# Tuning a minibinder against a cyanobacterial VOC family protein

The target is a VOC family protein from Cyanophyceae, or possibly one domain of it. Its site spans several strands, which offer both hydrophobic and polar side chains, and nearby loops, one rich in serine and proline.

Target sequence: MNPFQTPGAFSWCELITSDTSAAKVFYEGVFGWRFKEGTVTGAEYSVIEVEGREIGGISPVPASSPGMKPTWGVYVTVEDLDRTLQKVEELGGTVLLPPIPIPPASRFALIQDPQGANLAVIDHGSPVG

Starting binder, a helical protein of 84 residues: SFNPDREVTFSDVLDVIYSAGLGRLFMAYVEKKMKGVVDEIRRKGKKLTYRSVREELKKRAKKDISHKFFLKVLEDYVEEKENN

In silico complex, binder last:
């Protein structure tokens, strides 16, 4: 099963941390994770690999907020972000951050369920034609 | 002891907003939006405090869901600190 192509699946997890080198040593020791290095939006980004599958990433706290508490977040893939956000509100949830584009075609938003849990959702876009 | 009228930095304000568990992709958006809030407070000659940030966010929250969300996070933070 490919989570990025399965609407409704958790597709990515992401750690934002104050010390990415130390975090990678820790999680390699605990879980045996391997890492592929790169950048996302100009920031250092380490993609987590388990048995050759990319499952998430590790990135530093932003320079503008060096005191940010390290935290994990998760993303759910959806087919149609606008439709999803309509359903969120119809079912008693809240859209916390509106759709934000990621080139070339993705959009993401932040929602909250009726009990107050936050969740990121991402629409990877469909190529026209 | 917590004081919402104590002067704070832009970084302090962002730390509070980021306590909502935001990922890498949200960060540029949040920083841009909150820079606008801070710049307006300073243009008005006001100190940057949790109180002045909340006041400016209240004005913006009427028309912008992002500012409404930031206001809620900040209000919860202040409430939690005042109760502990």
């Amino acid at each position: 099963m490919n989570p990025f192509q399965t609407p409704g699946a958790f597709s990515w997890c992401e750690l934002i941390t104050s010390d990415t080198s130390a975090a990678k040593v820790f999680y390699e020791g605990v879980f045996g994770w391997r890492f592929k290095e790169g950048t996302v939006t100009g920031a250092e980004y380490s993609v987590i690999e388990v048995e050759g599958r990319e499952i998430g990433g590790i990135s530093p706290v932003p320079a503008s907020s060096p005191g940010m508490k390290p935290t994990w977040g998760v993303y759910v893939t959806v087919e149609d972000l606008d439709r999803t956000l309509q359903k969120v509100e119809e079912l008693g949830g809240t859209v916390l951050l509106p759709p934000i584009p990621i080139p070339p075609a993705s959009r993401f938003a932040l929602i909250q369920d009726p009990q107050g849990a936050n969740l990121a959702v991402i629409d990877h876009g469909s190529p026209v034609g | 002891s917590f004081n919402p009228d104590r002067e704070v930095t832009f970084s302090d304000v962002l730390d509070v907003i980021y306590s909502a568990g935001l990922g890498r992709l949200f960060m540029a958006y949040v920083e841009k939006k909150m820079k606008g809030v801070v710049d307006e407070i300073r243009r008005k000659g006001k100190k940057l405090t949790y109180r002045s940030v909340r006041e400016e966010l209240k004005k913006r929250a009427k028309k912008d869901i992002s500012h409404k969300f930031f206001l809620k996070v900040l209000e919860d933070y202040v409430e939690e600190k005042e109760n502990n």

All structures and binding outcomes here are computed predictions, not measurements. Each mutant is made from the best design so far, the incumbent, and compared with it. Substitutions are always in the binder, and target residues are identified as such.

## 1. G23Q+S66A

Q: What do G23Q in a loop and S66A in helix 4 do?

A: The mutant is predicted to bind more tightly and becomes the incumbent. Where glycine makes little contact, Q23 lies against target E14, G73 and Y75 and hydrogen-bonds to the backbone of target V74. Position 66 only grazes the target either way. The new contacts may help, but neither substitution is tested alone.

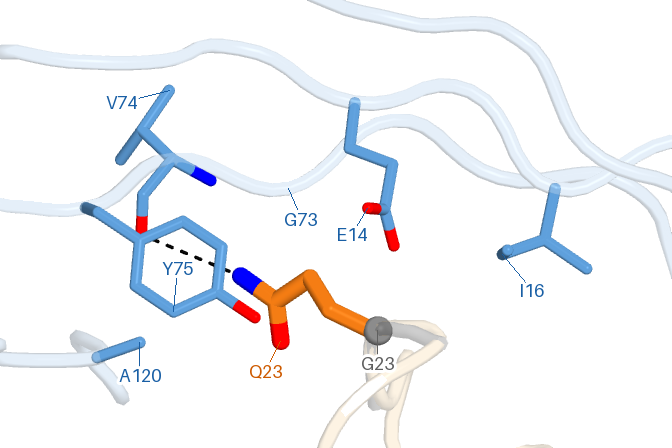
G23Q near target E14, G73, V74 and Y75, with the old side chain gray, the new one orange and target residues blue. Each close-up shows one of several predicted models, with close polar atoms joined by dashes; only those that persist from model to model count as bonds in the text.

## 2. D15E+Q23S

Q: How does D15E+Q23S, lengthening a helix 1 acid and shortening the loop residue, fare?

A: It scores far below the incumbent. E15 keeps a hydrogen bond to the backbone of target M68 but loses those to target S65 and G67. S23 hydrogen-bonds to target Y75 while giving up glutamine's other contacts. The longer acid may fit the target loop poorly, though either change could be responsible.

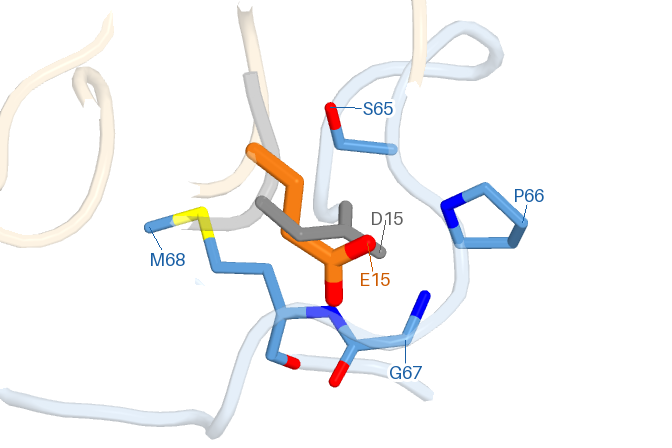
D15E beside target S65, G67 and M68.

## 3. A66Y+F69Y

Q: What happens when A66Y+F69Y puts two tyrosines on helix 4?

A: The calculation strongly disfavors the pair and cannot place the binder reliably. In the incumbent, A66 skims target L96, L97 and P98, while F69 rests on target L96, L97 and L110. Extra bulk or a buried hydroxyl may not suit this hydrophobic patch.

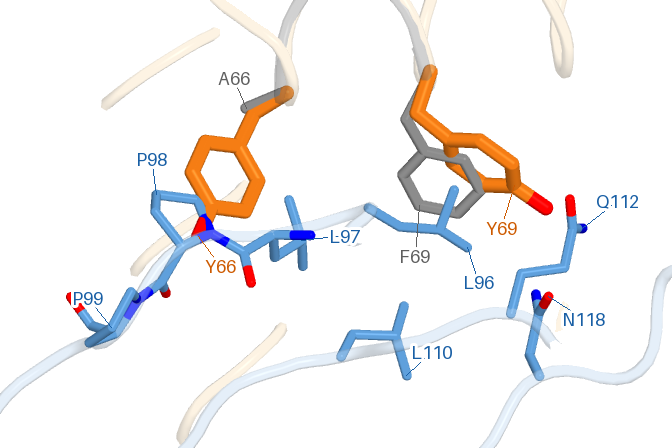
A66Y+F69Y overlaid on the earlier design's pose, near target L96, L97 and L110.

## 4. L25A+K35E

Q: What follows from L25A+K35E, both in helix 2?

A: The mutant is expected to be a weaker binder. L25 touches target Y75, I102 and F108, of which alanine reaches only I102. Position 35 has no lasting target contact with either charge. Lost hydrophobic packing is one possible cause, and the charge reversal is another.

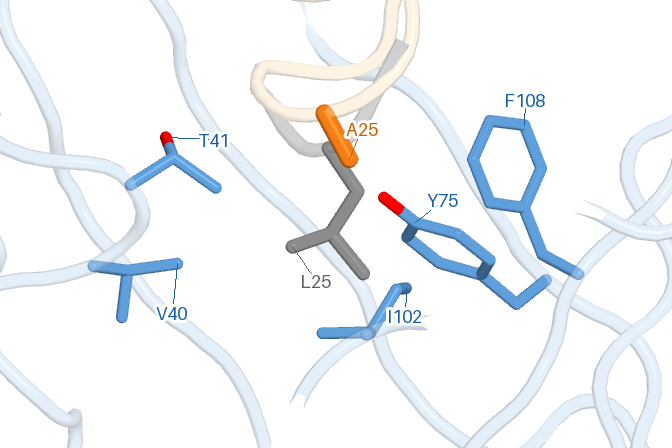
L25A near target Y75, I102 and F108.

## 5. Q23P+L25A

Q: And if that alanine comes with a loop proline, as Q23P+L25A?

A: This scores about level with the incumbent, which stays. P23 trades glutamine's contacts for packing against target Y75 and F108, and A25 now reaches target F108 as well as I102. Proline may cover some of the surface that leucine vacates, so a large residue at 25 seems dispensable in this setting.

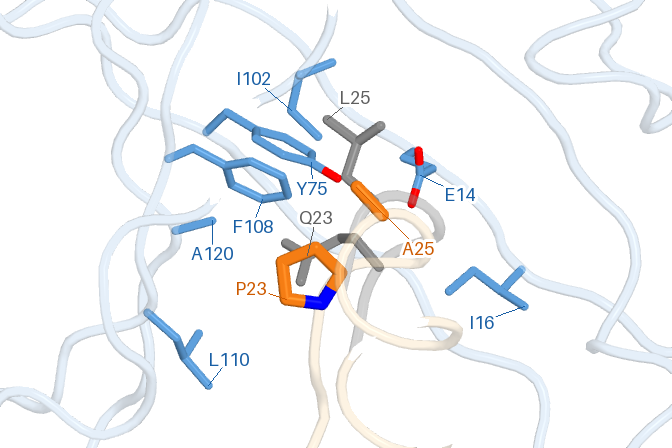
Q23P+L25A near target Y75, I102 and F108.

## 6. S11F+E31D

Q: What is the effect of S11F in helix 1 with E31D in helix 2?

A: The pair is expected to hurt badly, and no dependable complex emerges. In the incumbent, both original residues hydrogen-bond to target S64, with S11 using its backbone. A phenyl ring cannot replace serine's hydroxyl, and aspartate has less reach than glutamate, but this mutant cannot separate those explanations.

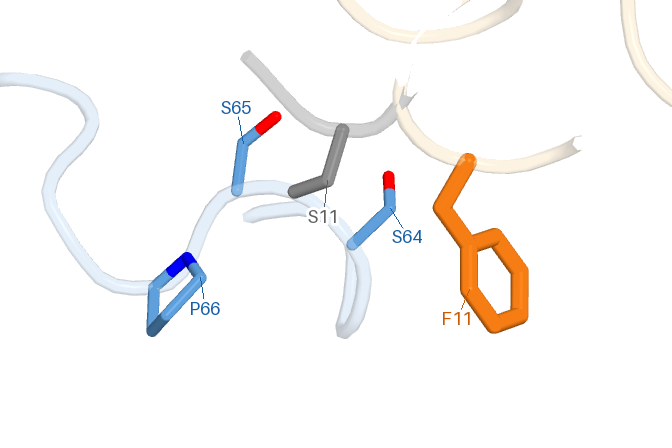
S11F beside target S64, S65 and P66.

## 7. P4I+D15T

Q: How does the design respond to P4I in the opening loop and D15T in helix 1?

A: It scores above the incumbent, and both substitutions carry forward. Position 4 makes no steady contact before or after. T15 still hydrogen-bonds to target S65 and touches target G67, but aspartate's other bonds go, as does the one from binder E31 to target S64. The contacts do not readily explain the gain.

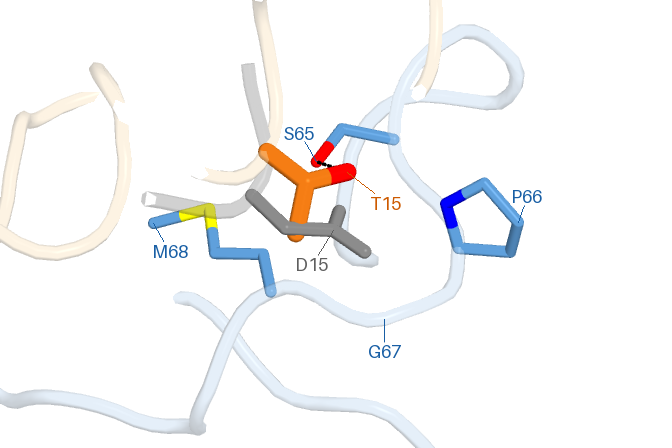
D15T beside target S65, G67 and M68.

## 8. F69L+F70M

Q: What if F69L+F70M replaces two helix 4 rings with other hydrophobic side chains?

A: The mutant is predicted to bind much more weakly, and its placement is uncertain. In the incumbent, both rings meet target L97, and F69 also covers target L96 and L110. Hydrophobicity alone appears insufficient: one or both rings may supply a needed shape or brace the binder's fold.

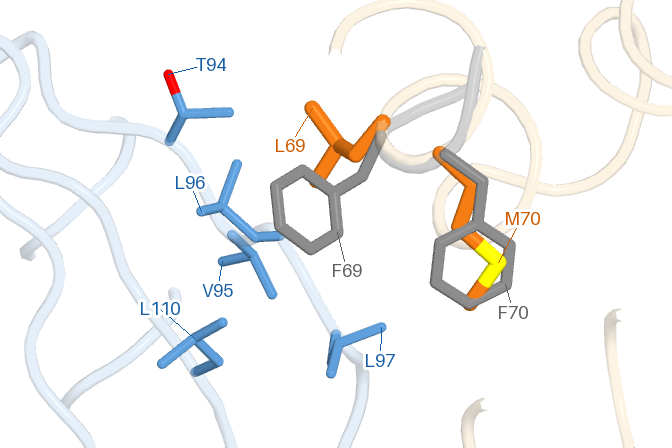
F69L+F70M overlaid on the earlier design's pose, near target L96, L97 and L110.

## 9. A20H+Y29L

Q: Where does A20H+Y29L, in helices 1 and 2, leave the design?

A: It scores far below the incumbent, with no trustworthy binding arrangement. Before the change, A20 hydrogen-bonds through its backbone to target N118, and Y29 lies across target L97, P98 and I100. Histidine could crowd a close approach, or leucine could cover the ring's patch poorly.

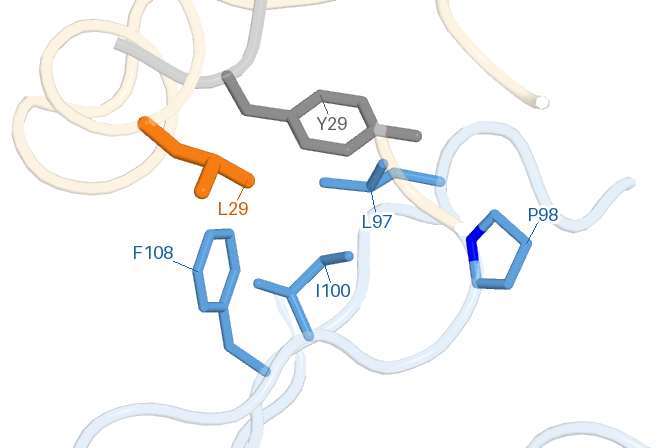
Y29L near target L97, P98 and I100.

## 10. Y29F+I65M

Q: What about Y29F+I65M, removing a helix 2 hydroxyl and a helix 4 side-chain branch?

A: This is expected to hurt. F29 keeps target P98 and I100 but loses target L97, while M65 meets target V95 and P98 just as isoleucine does. Tyrosine's extra reach or isoleucine's stiffer shape may matter along this hydrophobic stretch.

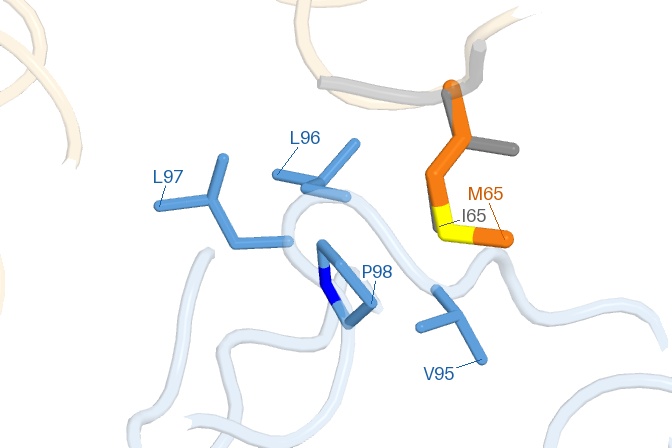
I65M near target V95 and P98.

## 11. G21L+F26E

Q: What comes of G21L in the loop with F26E in helix 2?

A: The mutant is expected to be a far weaker binder, and the model cannot settle where it sits. In the incumbent, F26 nestles among target L97, I100, F108, A109, L110 and A120, where burying a charge is probably costly. G21 only brushes target T71, but replacing it could also strain the loop.

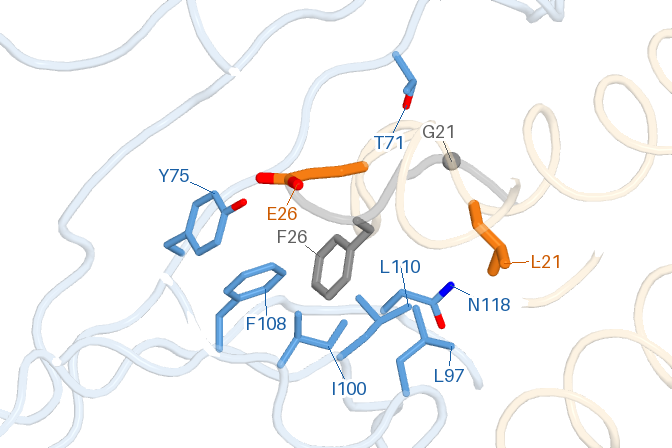
G21L+F26E overlaid on the earlier design's pose, near target T71, L97, F108 and L110.

## 12. M27F+A28P

Q: How do the helix 2 neighbors M27F+A28P perform?

A: The calculation favors them, and both join the incumbent. F27 occupies methionine's place against target I16, P62 and M68. P28 reaches target T41, whereas alanine has no regular partner. Binder Q23 loses its hydrogen bond to target V74. The ring may fill its patch better, and proline may steady the start of the helix, but their shares are unknown.

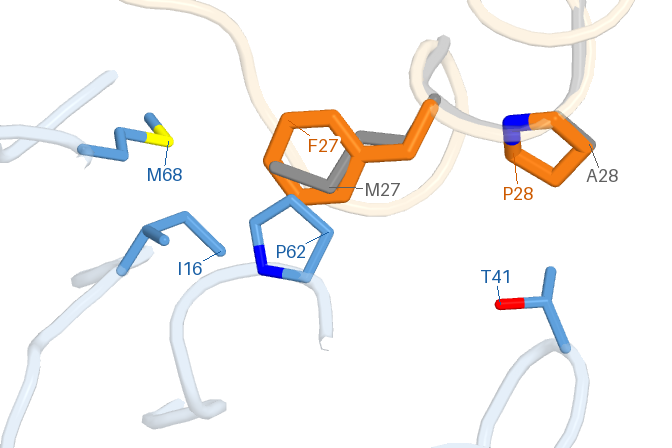
M27F+A28P near target I16, T41, P62 and M68.

## 13. L25M+F27Y

Q: What does L25M+F27Y do on the same helix?

A: The mutant is predicted to bind more weakly. M25 adds target Y75 to leucine's contacts, but Y27 loses target I16, and binder R24 slips away from target V40 and Y45. The added hydroxyl may be unwelcome in a nonpolar spot, although methionine could also contribute.

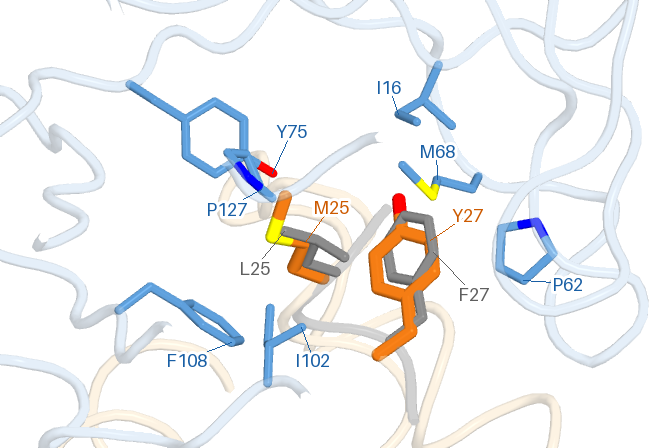
L25M+F27Y near target I16, P62, M68, Y75 and F108.

## 14. L22F+E31D

Q: How does L22F in the loop combine with E31D in helix 2?

A: Predicted binding is about unchanged, so neither is kept. L22 makes only glancing contact, whereas F22 settles against target L97 and L110, with no evident payoff. D31 hydrogen-bonds to target S64, as E31 does in the current incumbent. That tolerance makes S11F the likelier culprit in mutant 6.

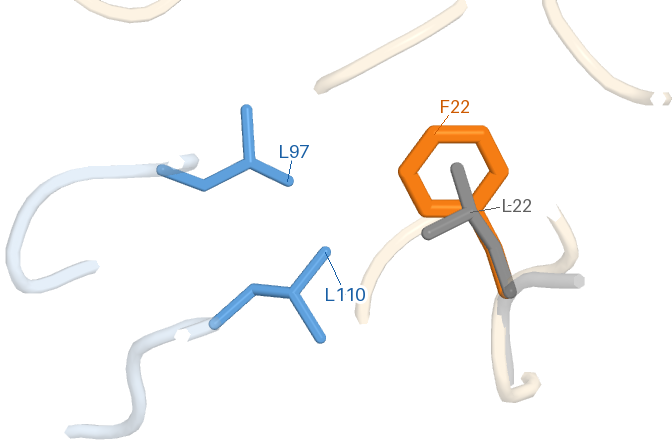
L22F near target L97 and L110.

## 15. R24L+F70Y

Q: What results from R24L in helix 2 and F70Y in helix 4?

A: The calculation heavily disfavors this mutant. L24 retains the backbone bond to target E14 and the packing against target V40, A43 and Y45, but loses arginine's hydrogen bonds to target S59 and P60. Y70 still touches target L97. The missing polar bonds are a plausible cause, though F70Y is not cleared.

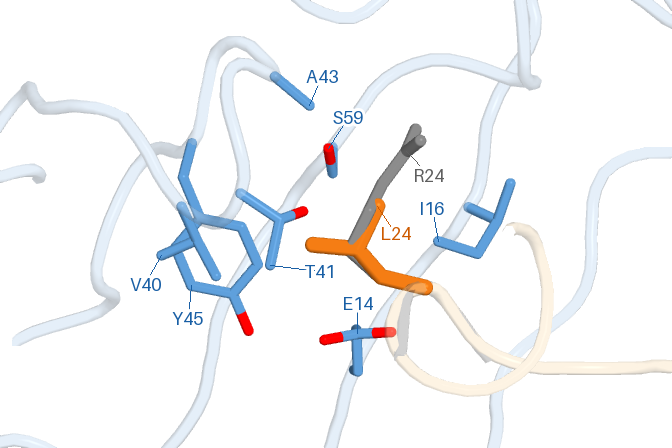
R24L near target E14, V40, Y45 and S59.

## 16. F26R+I65Y

Q: What happens with F26R in helix 2 and I65Y in helix 4?

A: The mutant scores far below the incumbent. R26 hydrogen-bonds to the backbones of target P98 and F108 but loses target A109, L110 and A120. Y65 merely skims the surface, where isoleucine fits against target V95 and P98. The new polar bonds apparently cannot repay the lost hydrophobic packing.

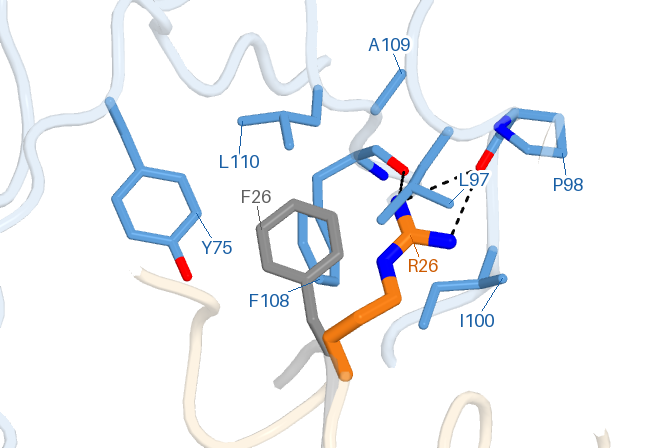
F26R near target P98, F108, A109 and L110.

## 17. Q23G+E55K

Q: What if Q23G+E55K restores the loop glycine and reverses a helix 3 charge?

A: The calculation finds little difference, and the incumbent stays. G23 gives up glutamine's packing against target G73 and Y75, while position 55 has no persistent contact either way. Unless E55K masks a loss, Q23 seems to add little at this stage, another reason not to credit it alone for mutant 1.

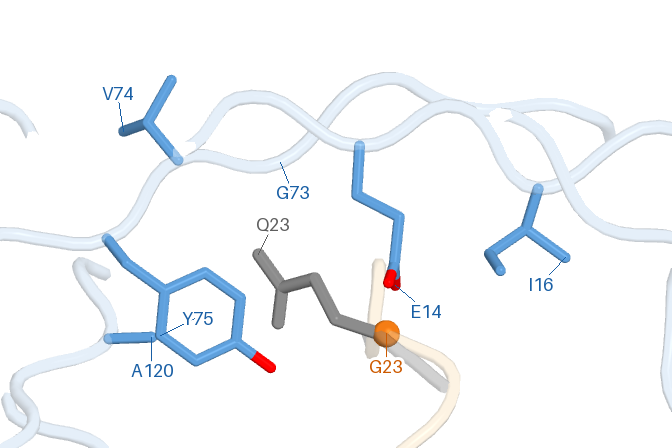
Q23G near target E14, G73 and Y75.

## The final design and what the target wants

The best design is mutant 12, which carries P4I+D15T+G23Q+M27F+A28P+S66A. It is predicted to bind far more tightly than the start, with a confidently modelled interface.

Final sequence: SFNIDREVTFSDVLTVIYSAGLQRLFFPYVEKKMKGVVDEIRRKGKKLTYRSVREELKKRAKKDIAHKFFLKVLEDYVEEKENN

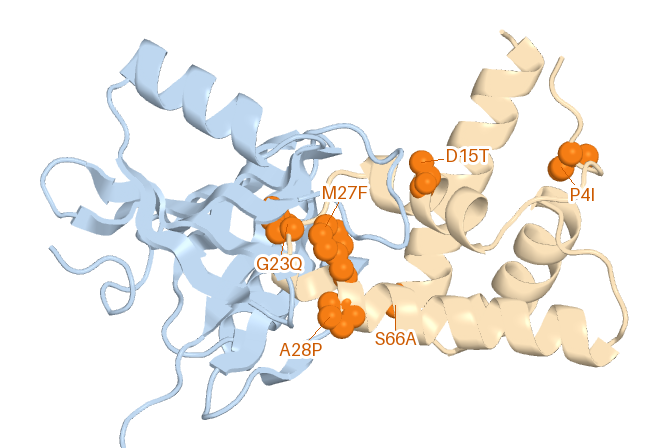
The final complex, with the target pale blue, the binder pale orange and side chains that differ from the start as orange spheres.

The predictions favor an interface centered on binder helix 2. F26 fills the hydrophobic patch around target L97, F108 and L110, with Y29 alongside. A nonpolar ring at 27, introduced together with P28, covers target I16, P62 and M68. R24 supplies both a long stem for packing and a polar tip for target S59 and the backbone of target P60.

On the flanks, the favored designs keep binder I65, F69 and F70 against the target's V95 to P98 stretch. Small polar residues at binder 11 and 15, along with Y18, meet the target loop around S64 and S65. Binder positions 22, 23 and 31 appear more forgiving, and the need for L25 seems to depend on context.

Because the substitutions come in pairs, the warnings are inferences. The predictions argue against a charge at binder 26, losing the polar tip at 24, longer side chains at 11 or 15, extra hydroxyls on the rings at 27, 69 or 70, and giving up the rings at 29, 69 and 70. They also suggest that a new hydrogen bond is a poor trade when it costs close hydrophobic packing.